Reshaping a nanobody against an HTH HARE-type domain

The surface this nanobody covered, on an HTH HARE-type domain-containing protein from Pirellulaceae, was a patch of two helical stretches and the loops that follow them. Every structure and every effect on binding described here was computed rather than measured.

The target sequence was: MKKAIHEIAADILSEHKKPMTADEIYGVIVAGGLYEFKAQNPKNVLRNQLRRHSTNVSGAHQASKAIFMMASNGQFTLA

The starting nanobody was: EVQLVESGGGVVQPGGSLRLSCAASGFTISSYIMYWYRQAAGIERELIASIYNSGSKDYVDSVKGRFTISRDNSENTMYLQMNSLRAEDTGLYYCAALVVDRRTRKPRFYWGQGTLVTVSS

A model of the two together, with the target as the first chain:
Amino acid sequence: MKKAIHEIAADILSEHKKPMTADEIYGVIVAGGLYEFKAQNPKNVLRNQLRRHSTNVSGAHQASKAIFMMASNGQFTLA
Amino acid sequence: EVQLVESGGGVVQPGGSLRLSCAASGFTISSYIMYWYRQAAGIERELIASIYNSGSKDYVDSVKGRFTISRDNSENTMYLQMNSLRAEDTGLYYCAALVVDRRTRKPRFYWGQGTLVTVSS
């Protein structure tokens, strides 16, 4: 069973233990082949899922399981 | 298959310089996040510098302006240039990397063996 992209990002952040931008997380995912992106703009898929699962992002349609925090500079951490 | 081998440690006087190397195998260093940590006797390992897969660099305040992290992608080697060394910089220096384990397909944190830096008069 494949992990959801937000779960893969959580694993990366858990190992890194410091804030990361979506682009940095995306780089690790692609280099490791951790996710099969099917969309035309795969970075946007990742960005949207990171924002959707963040506790402190207003105005977005939040997922029921929020596991990130987004800093004002666009970096993400685990909540 | 992932290996990190540090070298370049030694004894140096305060104010001196050293360049540490971290030779990597089993992965391409430019694709992943790489780190330098240090550990003085009796304390926890301290992250001191990072180089991101984007090329961005980050340092703790205590080494900013004195230490420079860099990499040579053709040699698959990361470096730490340490200038203006102080007694408190004494410790065992480790390189580390956040690499996707090919067998488990999970990100894993890998460590080198460490290289000793002693700053003393």

Numbering is sequential along each chain, with no antibody scheme. The target's helices offered D11, I12 and E15 in one stretch and D23 to G32 in the other, linked by a loop carrying H16, K17, K18 and M20. The nanobody met them mainly through its three binding loops, CDR1, CDR2 and CDR3. Each step was made on the running best, initially the starting design, and only improvements were carried forward.

Step 1 made Y32D/D58S, and the thing to know is that it weakened the predicted interaction. Y32 in CDR1 had rested against target A31, while D58 in CDR2 had formed a salt bridge with target K18. The variant could not be placed reliably. Losing the ring or the charge pair might have been responsible.

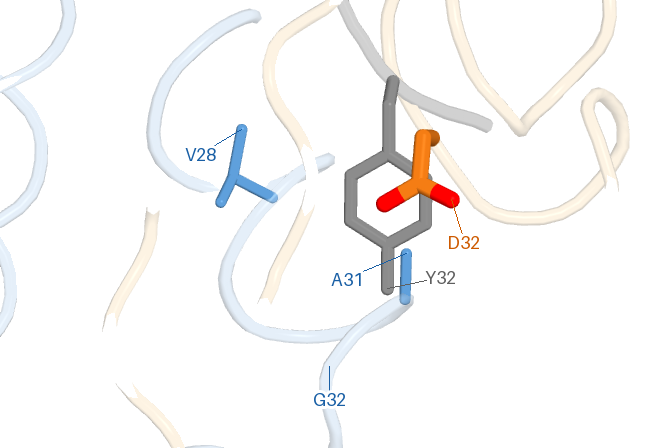
Y32D near target V28, A31 and G32, with the old side chain gray, the new one orange and target residues blue. Only one of the repeated predictions is pictured each time, with dashes for its possible hydrogen bonds; the description keeps to bonds found in a majority of the models.

Step 2, Y35H/P107D, basically pushed predicted binding downward. Y35 in CDR1 had hydrogen-bonded to target H16, and P107 in CDR3 had nestled against target D11, I12 and E15. No dependable arrangement emerged. An aspartate would plausibly be repelled by those two acidic neighbors, though the shorter histidine may also have mattered.

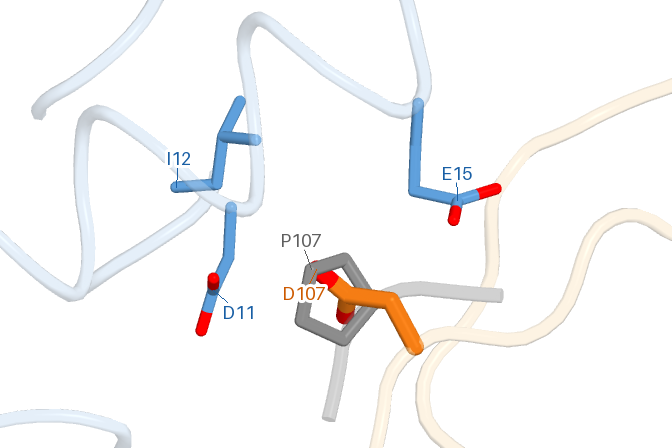
P107D laid onto the earlier design's pose, beside target D11, I12 and E15.

With V100Y/F109R in step 3, the nanobody was expected to bind about equally well. In CDR3, V100 had leaned on target G32 and L34, while F109 had only grazed target E15. The variant's position was uncertain, so contacts could not explain why a bulky ring and a new charge made so little difference.

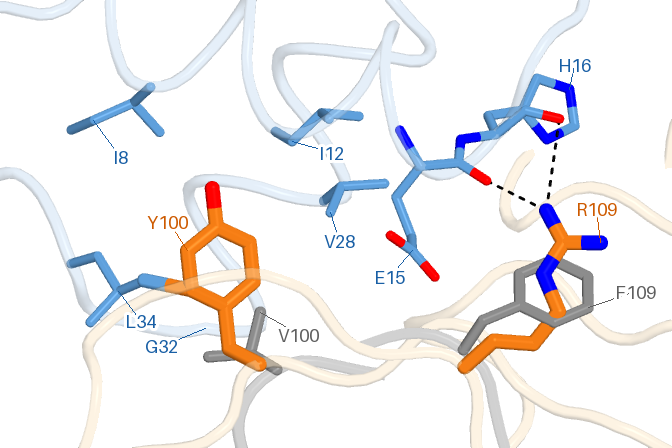
V100Y/F109R with target residues including E15, H16, G32 and L34.

Step 4 made S54A, which left the predicted interaction essentially alone. S54 in CDR2 had just brushed target E24, and alanine kept no consistent contact. The serine hydroxyl had apparently contributed little.

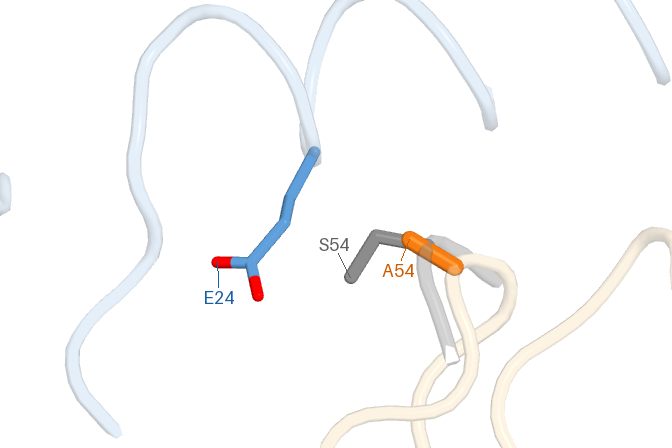
S54A beside target E24.

S31M, in step 5, basically moved predicted binding nowhere. S31 in CDR1 had skimmed target G27 and A31, and the longer methionine settled against A31. An alanine offers only a methyl group to cover, perhaps too little to matter.

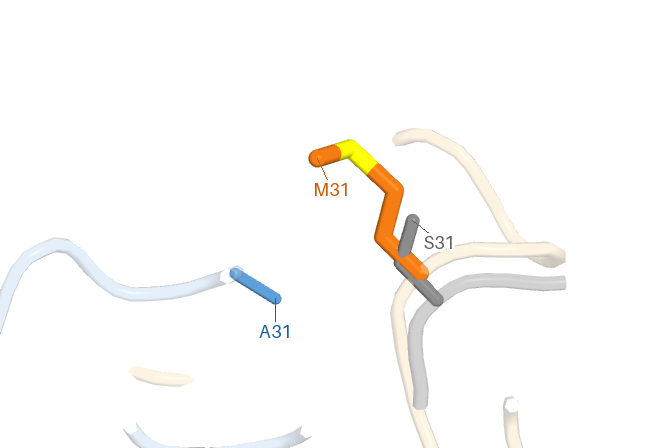
S31M beside target A31.

With S31V in step 6, the nanobody was predicted to bind about as well as the running best. Valine also turned the serine's glancing touch into fuller contact with target A31. Neither a flexible nor a branched hydrophobic side chain paid off, suggesting a peripheral position.

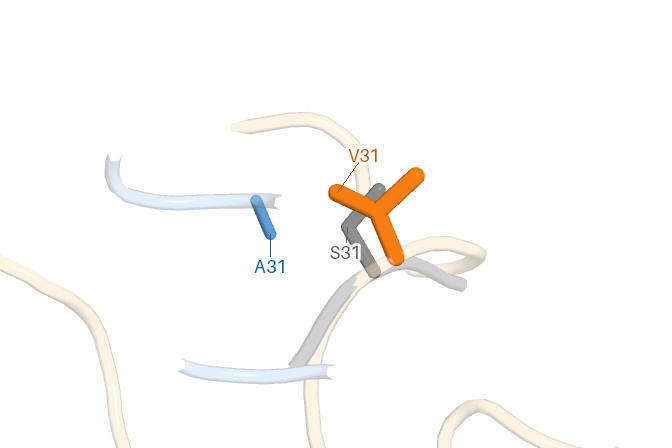
S31V beside target A31.

The thing to know about step 7, I33S/L98K, is that it weakened the modelled interaction. I33 in CDR1 had covered target H16 and M20, and L98 in CDR3 had lain against target E15 and H16. The variant had no trustworthy placement. Making both hydrophobic neighbors of H16 polar probably cost more than lysine could recover from the nearby glutamate.

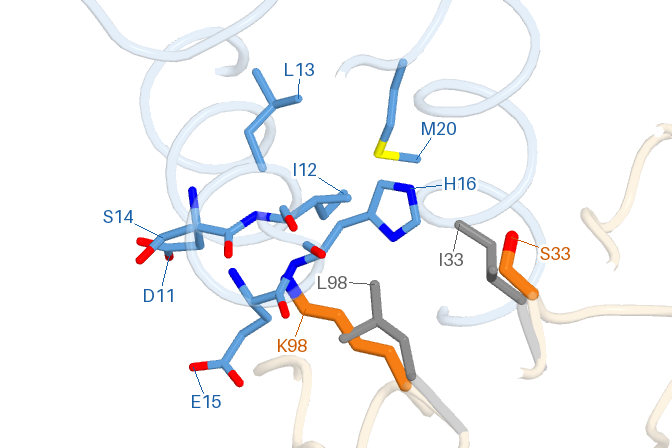
I33S/L98K laid onto the earlier design's pose, with target residues including E15, H16 and M20.

Step 8, I33V/D58K, pushed predicted binding neither up nor down. The shorter valine lost isoleucine's hold on target H16 and M20, and lysine gave up the salt bridge to target K18 without finding a lasting partner. Those contacts therefore looked dispensable, although the two substitutions were not separated.

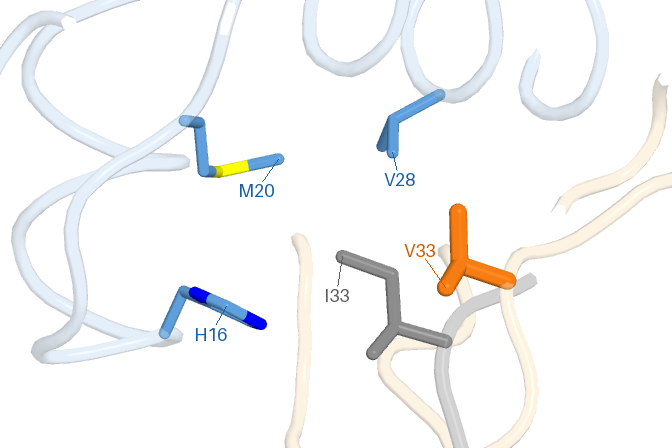
I33V with target H16, M20 and V28.

Once S54T was made in step 9, the nanobody was predicted to bind better. Where serine had scarcely reached target E24, threonine sat against it. Threonine keeps the hydroxyl and adds a methyl group, which probably filled space that neither serine nor alanine could. This became the running best.

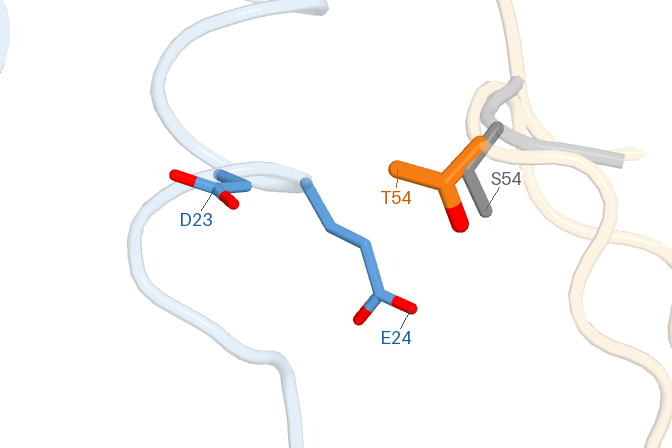
S54T with target D23 and E24.

Step 10 made Y52S/L98V, which strengthened the predicted interaction. Y52 in CDR2 had spanned target H16 and E24, hydrogen-bonding to H16, whereas the small serine hydrogen-bonded to E24. V98 kept leucine's contacts with target E15 and H16. Meanwhile, the nanobody's Y35 stopped resting on H16, met target K17 and K18, and gained a hydrogen bond to the K17 backbone. The smaller side chains may together have let the surfaces settle differently. Both were carried forward.

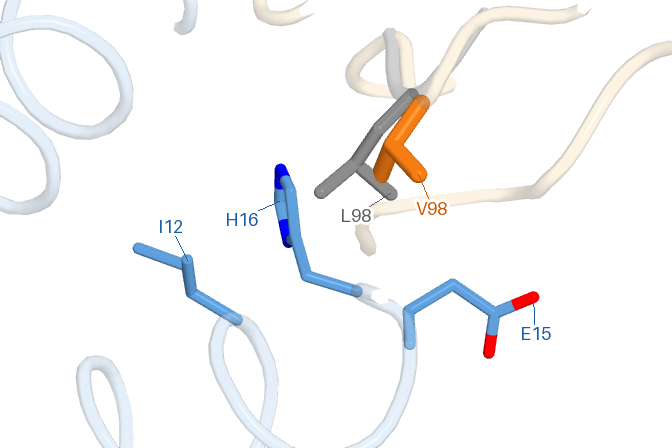
L98V with target I12, E15 and H16.

Y32W/V98L, in step 11, pushed predicted binding sharply downward. Y32 had by now been touching target V28 and A31, but tryptophan lay on A31 and G32. Leucine kept target E15 and lost H16. The nanobody's Y35 swapped its K17 backbone bond for one to H16, and its I33 lost target M20 and E24. That partial reversal of the previous rearrangement suggested that added bulk had disturbed the fit.

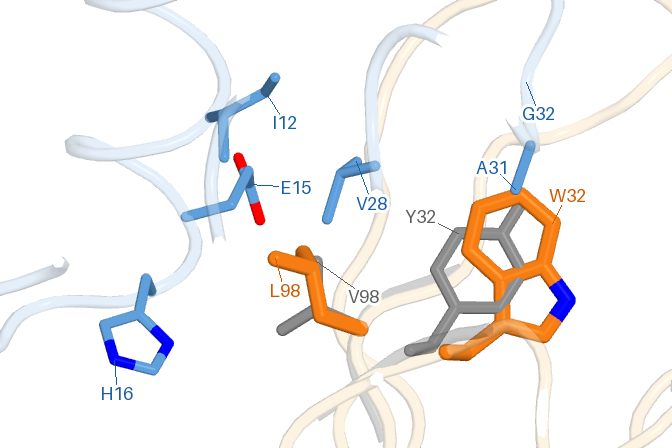
Y32W/V98L with target residues including E15, H16, V28, A31 and G32.

With N53D/V98L in step 12, the nanobody was expected to bind far worse. N53 in CDR2 had hydrogen-bonded to the backbone of target E24, while aspartate merely grazed target G27. Leucine reached beyond target E15 and H16 to M20 and V28, but the nanobody shifted, its Y32 losing V28 and its I33 losing H16 and M20. Leucine was now a repeated suspect, though an acid near E24 could also have hurt.

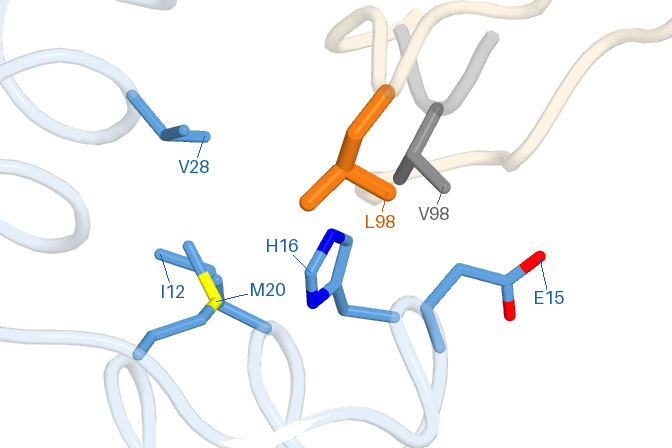
V98L with target I12, E15, H16, M20 and V28.

The thing to know about step 13, Y32W/F109L, is that it strengthened the predicted interaction. With valine still at 98, tryptophan kept tyrosine's contacts with target V28 and A31, offering them a broader ring. F109 had rested on target K17, whereas L109 hydrogen-bonded through its own backbone to target E15. The nanobody's I33 again lost target M20 and E24, so that loss alone was unlikely to explain earlier setbacks. Either substitution could have supplied the gain, and both joined the running best.

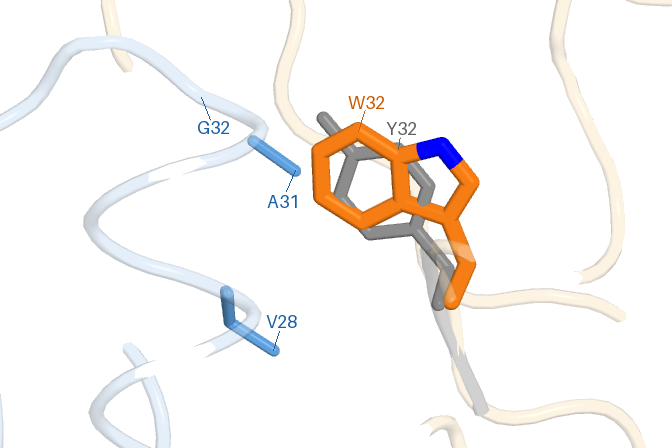
Y32W with target V28, A31 and G32.

Step 14, S52D, basically sent predicted binding steeply downward. Serine had hydrogen-bonded to target E24, and the variant found no convincing way to dock. Aspartate normally cannot donate that bond, and it probably set one negative charge against another.

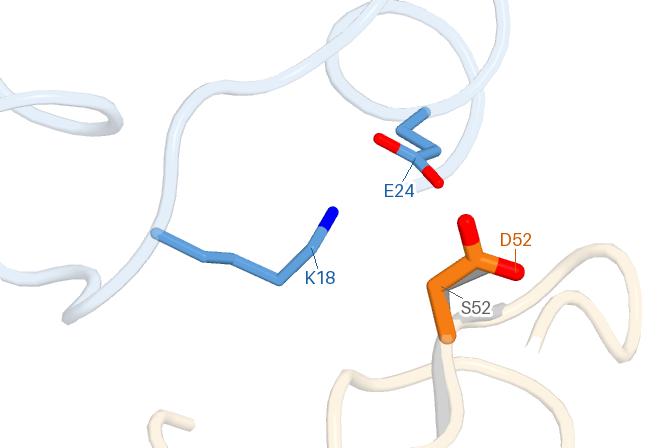
S52D laid onto the earlier design's pose, with target K18 and E24.

Once Y35D was made in step 15, the nanobody was predicted to bind far worse. Tyrosine had lain along target K17 and bonded to its backbone, while aspartate only skimmed target K18. An acid might seem suited to two lysines, but this one was probably too short to replace the ring and its hydroxyl. New contacts from the nanobody's I33 to target M20 and its framework L47 to K18 did not compensate.

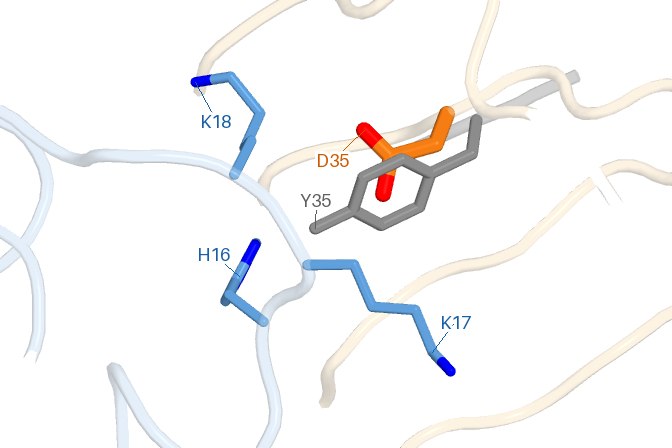
Y35D with target H16, K17 and K18.

Step 16 made W32V, which weakened the modelled interaction. Tryptophan had covered target V28 and A31, but valine held no steady contact. Being hydrophobic was apparently insufficient without the reach of a large ring.

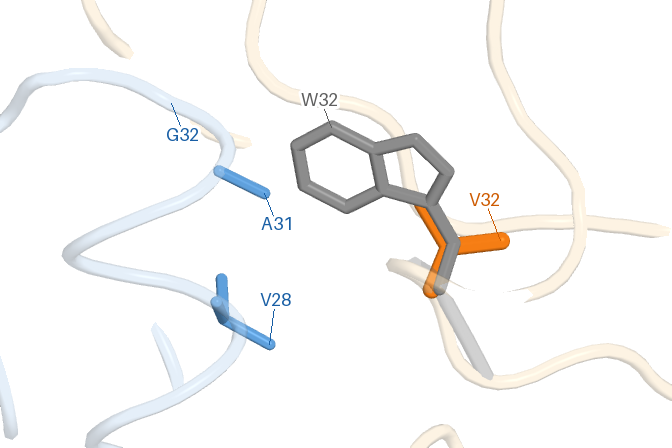
W32V with target V28, A31 and G32.

N53E/K106R, in step 17, drove predicted binding far downward. N53 had sat against target E24 and bonded to its backbone, while K106 in CDR3 had been near another positive charge, target K3. The variant could not be positioned with confidence. Arginine preserved that like-charge pairing, so the new acid near E24 seemed the likelier cause, though it was not tested alone.

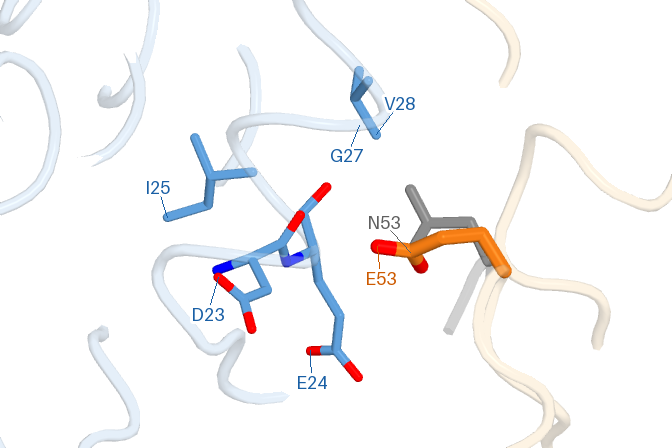
N53E laid onto the earlier design's pose, with target residues including D23, E24 and G27.

With S52T/N53D in step 18, the nanobody was expected to bind much worse. Both original residues had hydrogen-bonded to target E24, and no reliable complex emerged without them. Threonine might have crowded the site, but the result also matched the other attempts to put an acid at 52 or 53.

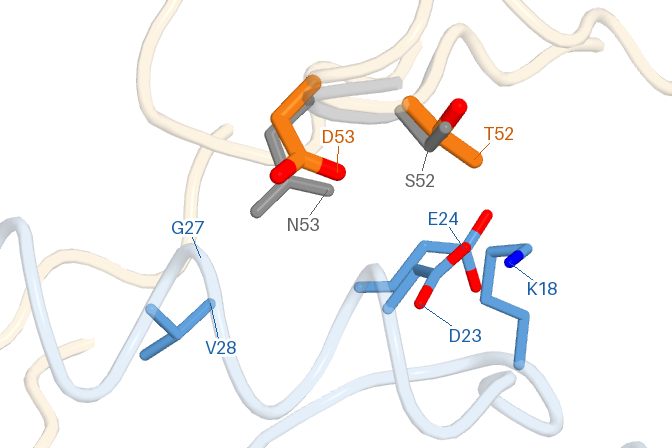
S52T/N53D laid onto the earlier design's pose, with target residues including K18, D23 and E24.

The thing to know about step 19, D58W/V100E, is that it greatly weakened the predicted interaction. D58 had by then only brushed target K18, while V100 still leaned on target G32 and L34. The variant's placement was unresolved. A charge against that nonpolar patch was a plausible cause, as was the bulk of tryptophan at 58.

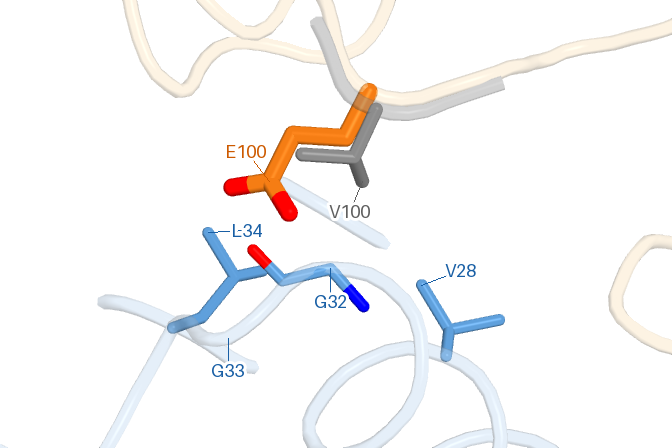
V100E laid onto the earlier design's pose, with target V28, G32, G33 and L34.

The best design overall came from step 13. It carried Y32W/Y52S/S54T/L98V/F109L, had a confidently modelled interface, and was predicted to bind far better than the start.

Its sequence was: EVQLVESGGGVVQPGGSLRLSCAASGFTISSWIMYWYRQAAGIERELIASISNTGSKDYVDSVKGRFTISRDNSENTMYLQMNSLRAEDTGLYYCAAVVVDRRTRKPRLYWGQGTLVTVSS

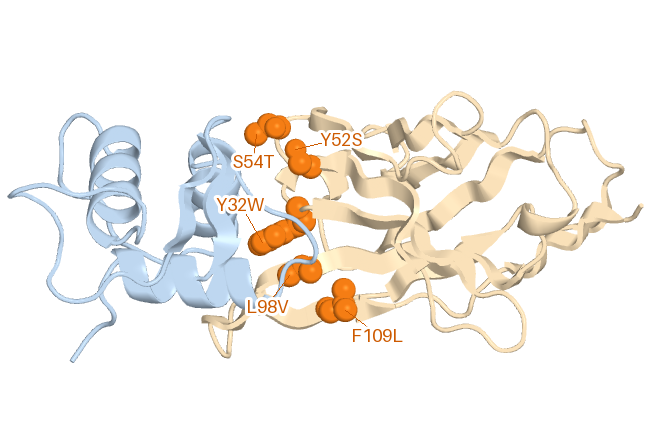
The whole final complex, with the target pale blue, the nanobody pale orange and side chains that differ from the start as orange spheres.

Against this target, the predictions favored small, neutral, polar side chains facing its acidic D23 and E24: the nanobody's S52 and N53 for hydrogen bonds, and T54 for close contact. They favored aromatic reach in CDR1, with W32 over target V28 and A31, and Y35 bonding to the target's K17 backbone. In CDR3 they favored compact nonpolar residues, with V98 on target E15 and H16, V100 on G32 and L34, and P107 on D11, I12 and E15, alongside L109's backbone bond to E15. Those CDR3 preferences were less certain, since all came from paired substitutions and one pair tolerated tyrosine at 100. The predictions argued against acids at 35 and 52, and probably at 32, 53, 100 and 107, against a short side chain at 32, and against restoring leucine at 98 once serine occupied 52.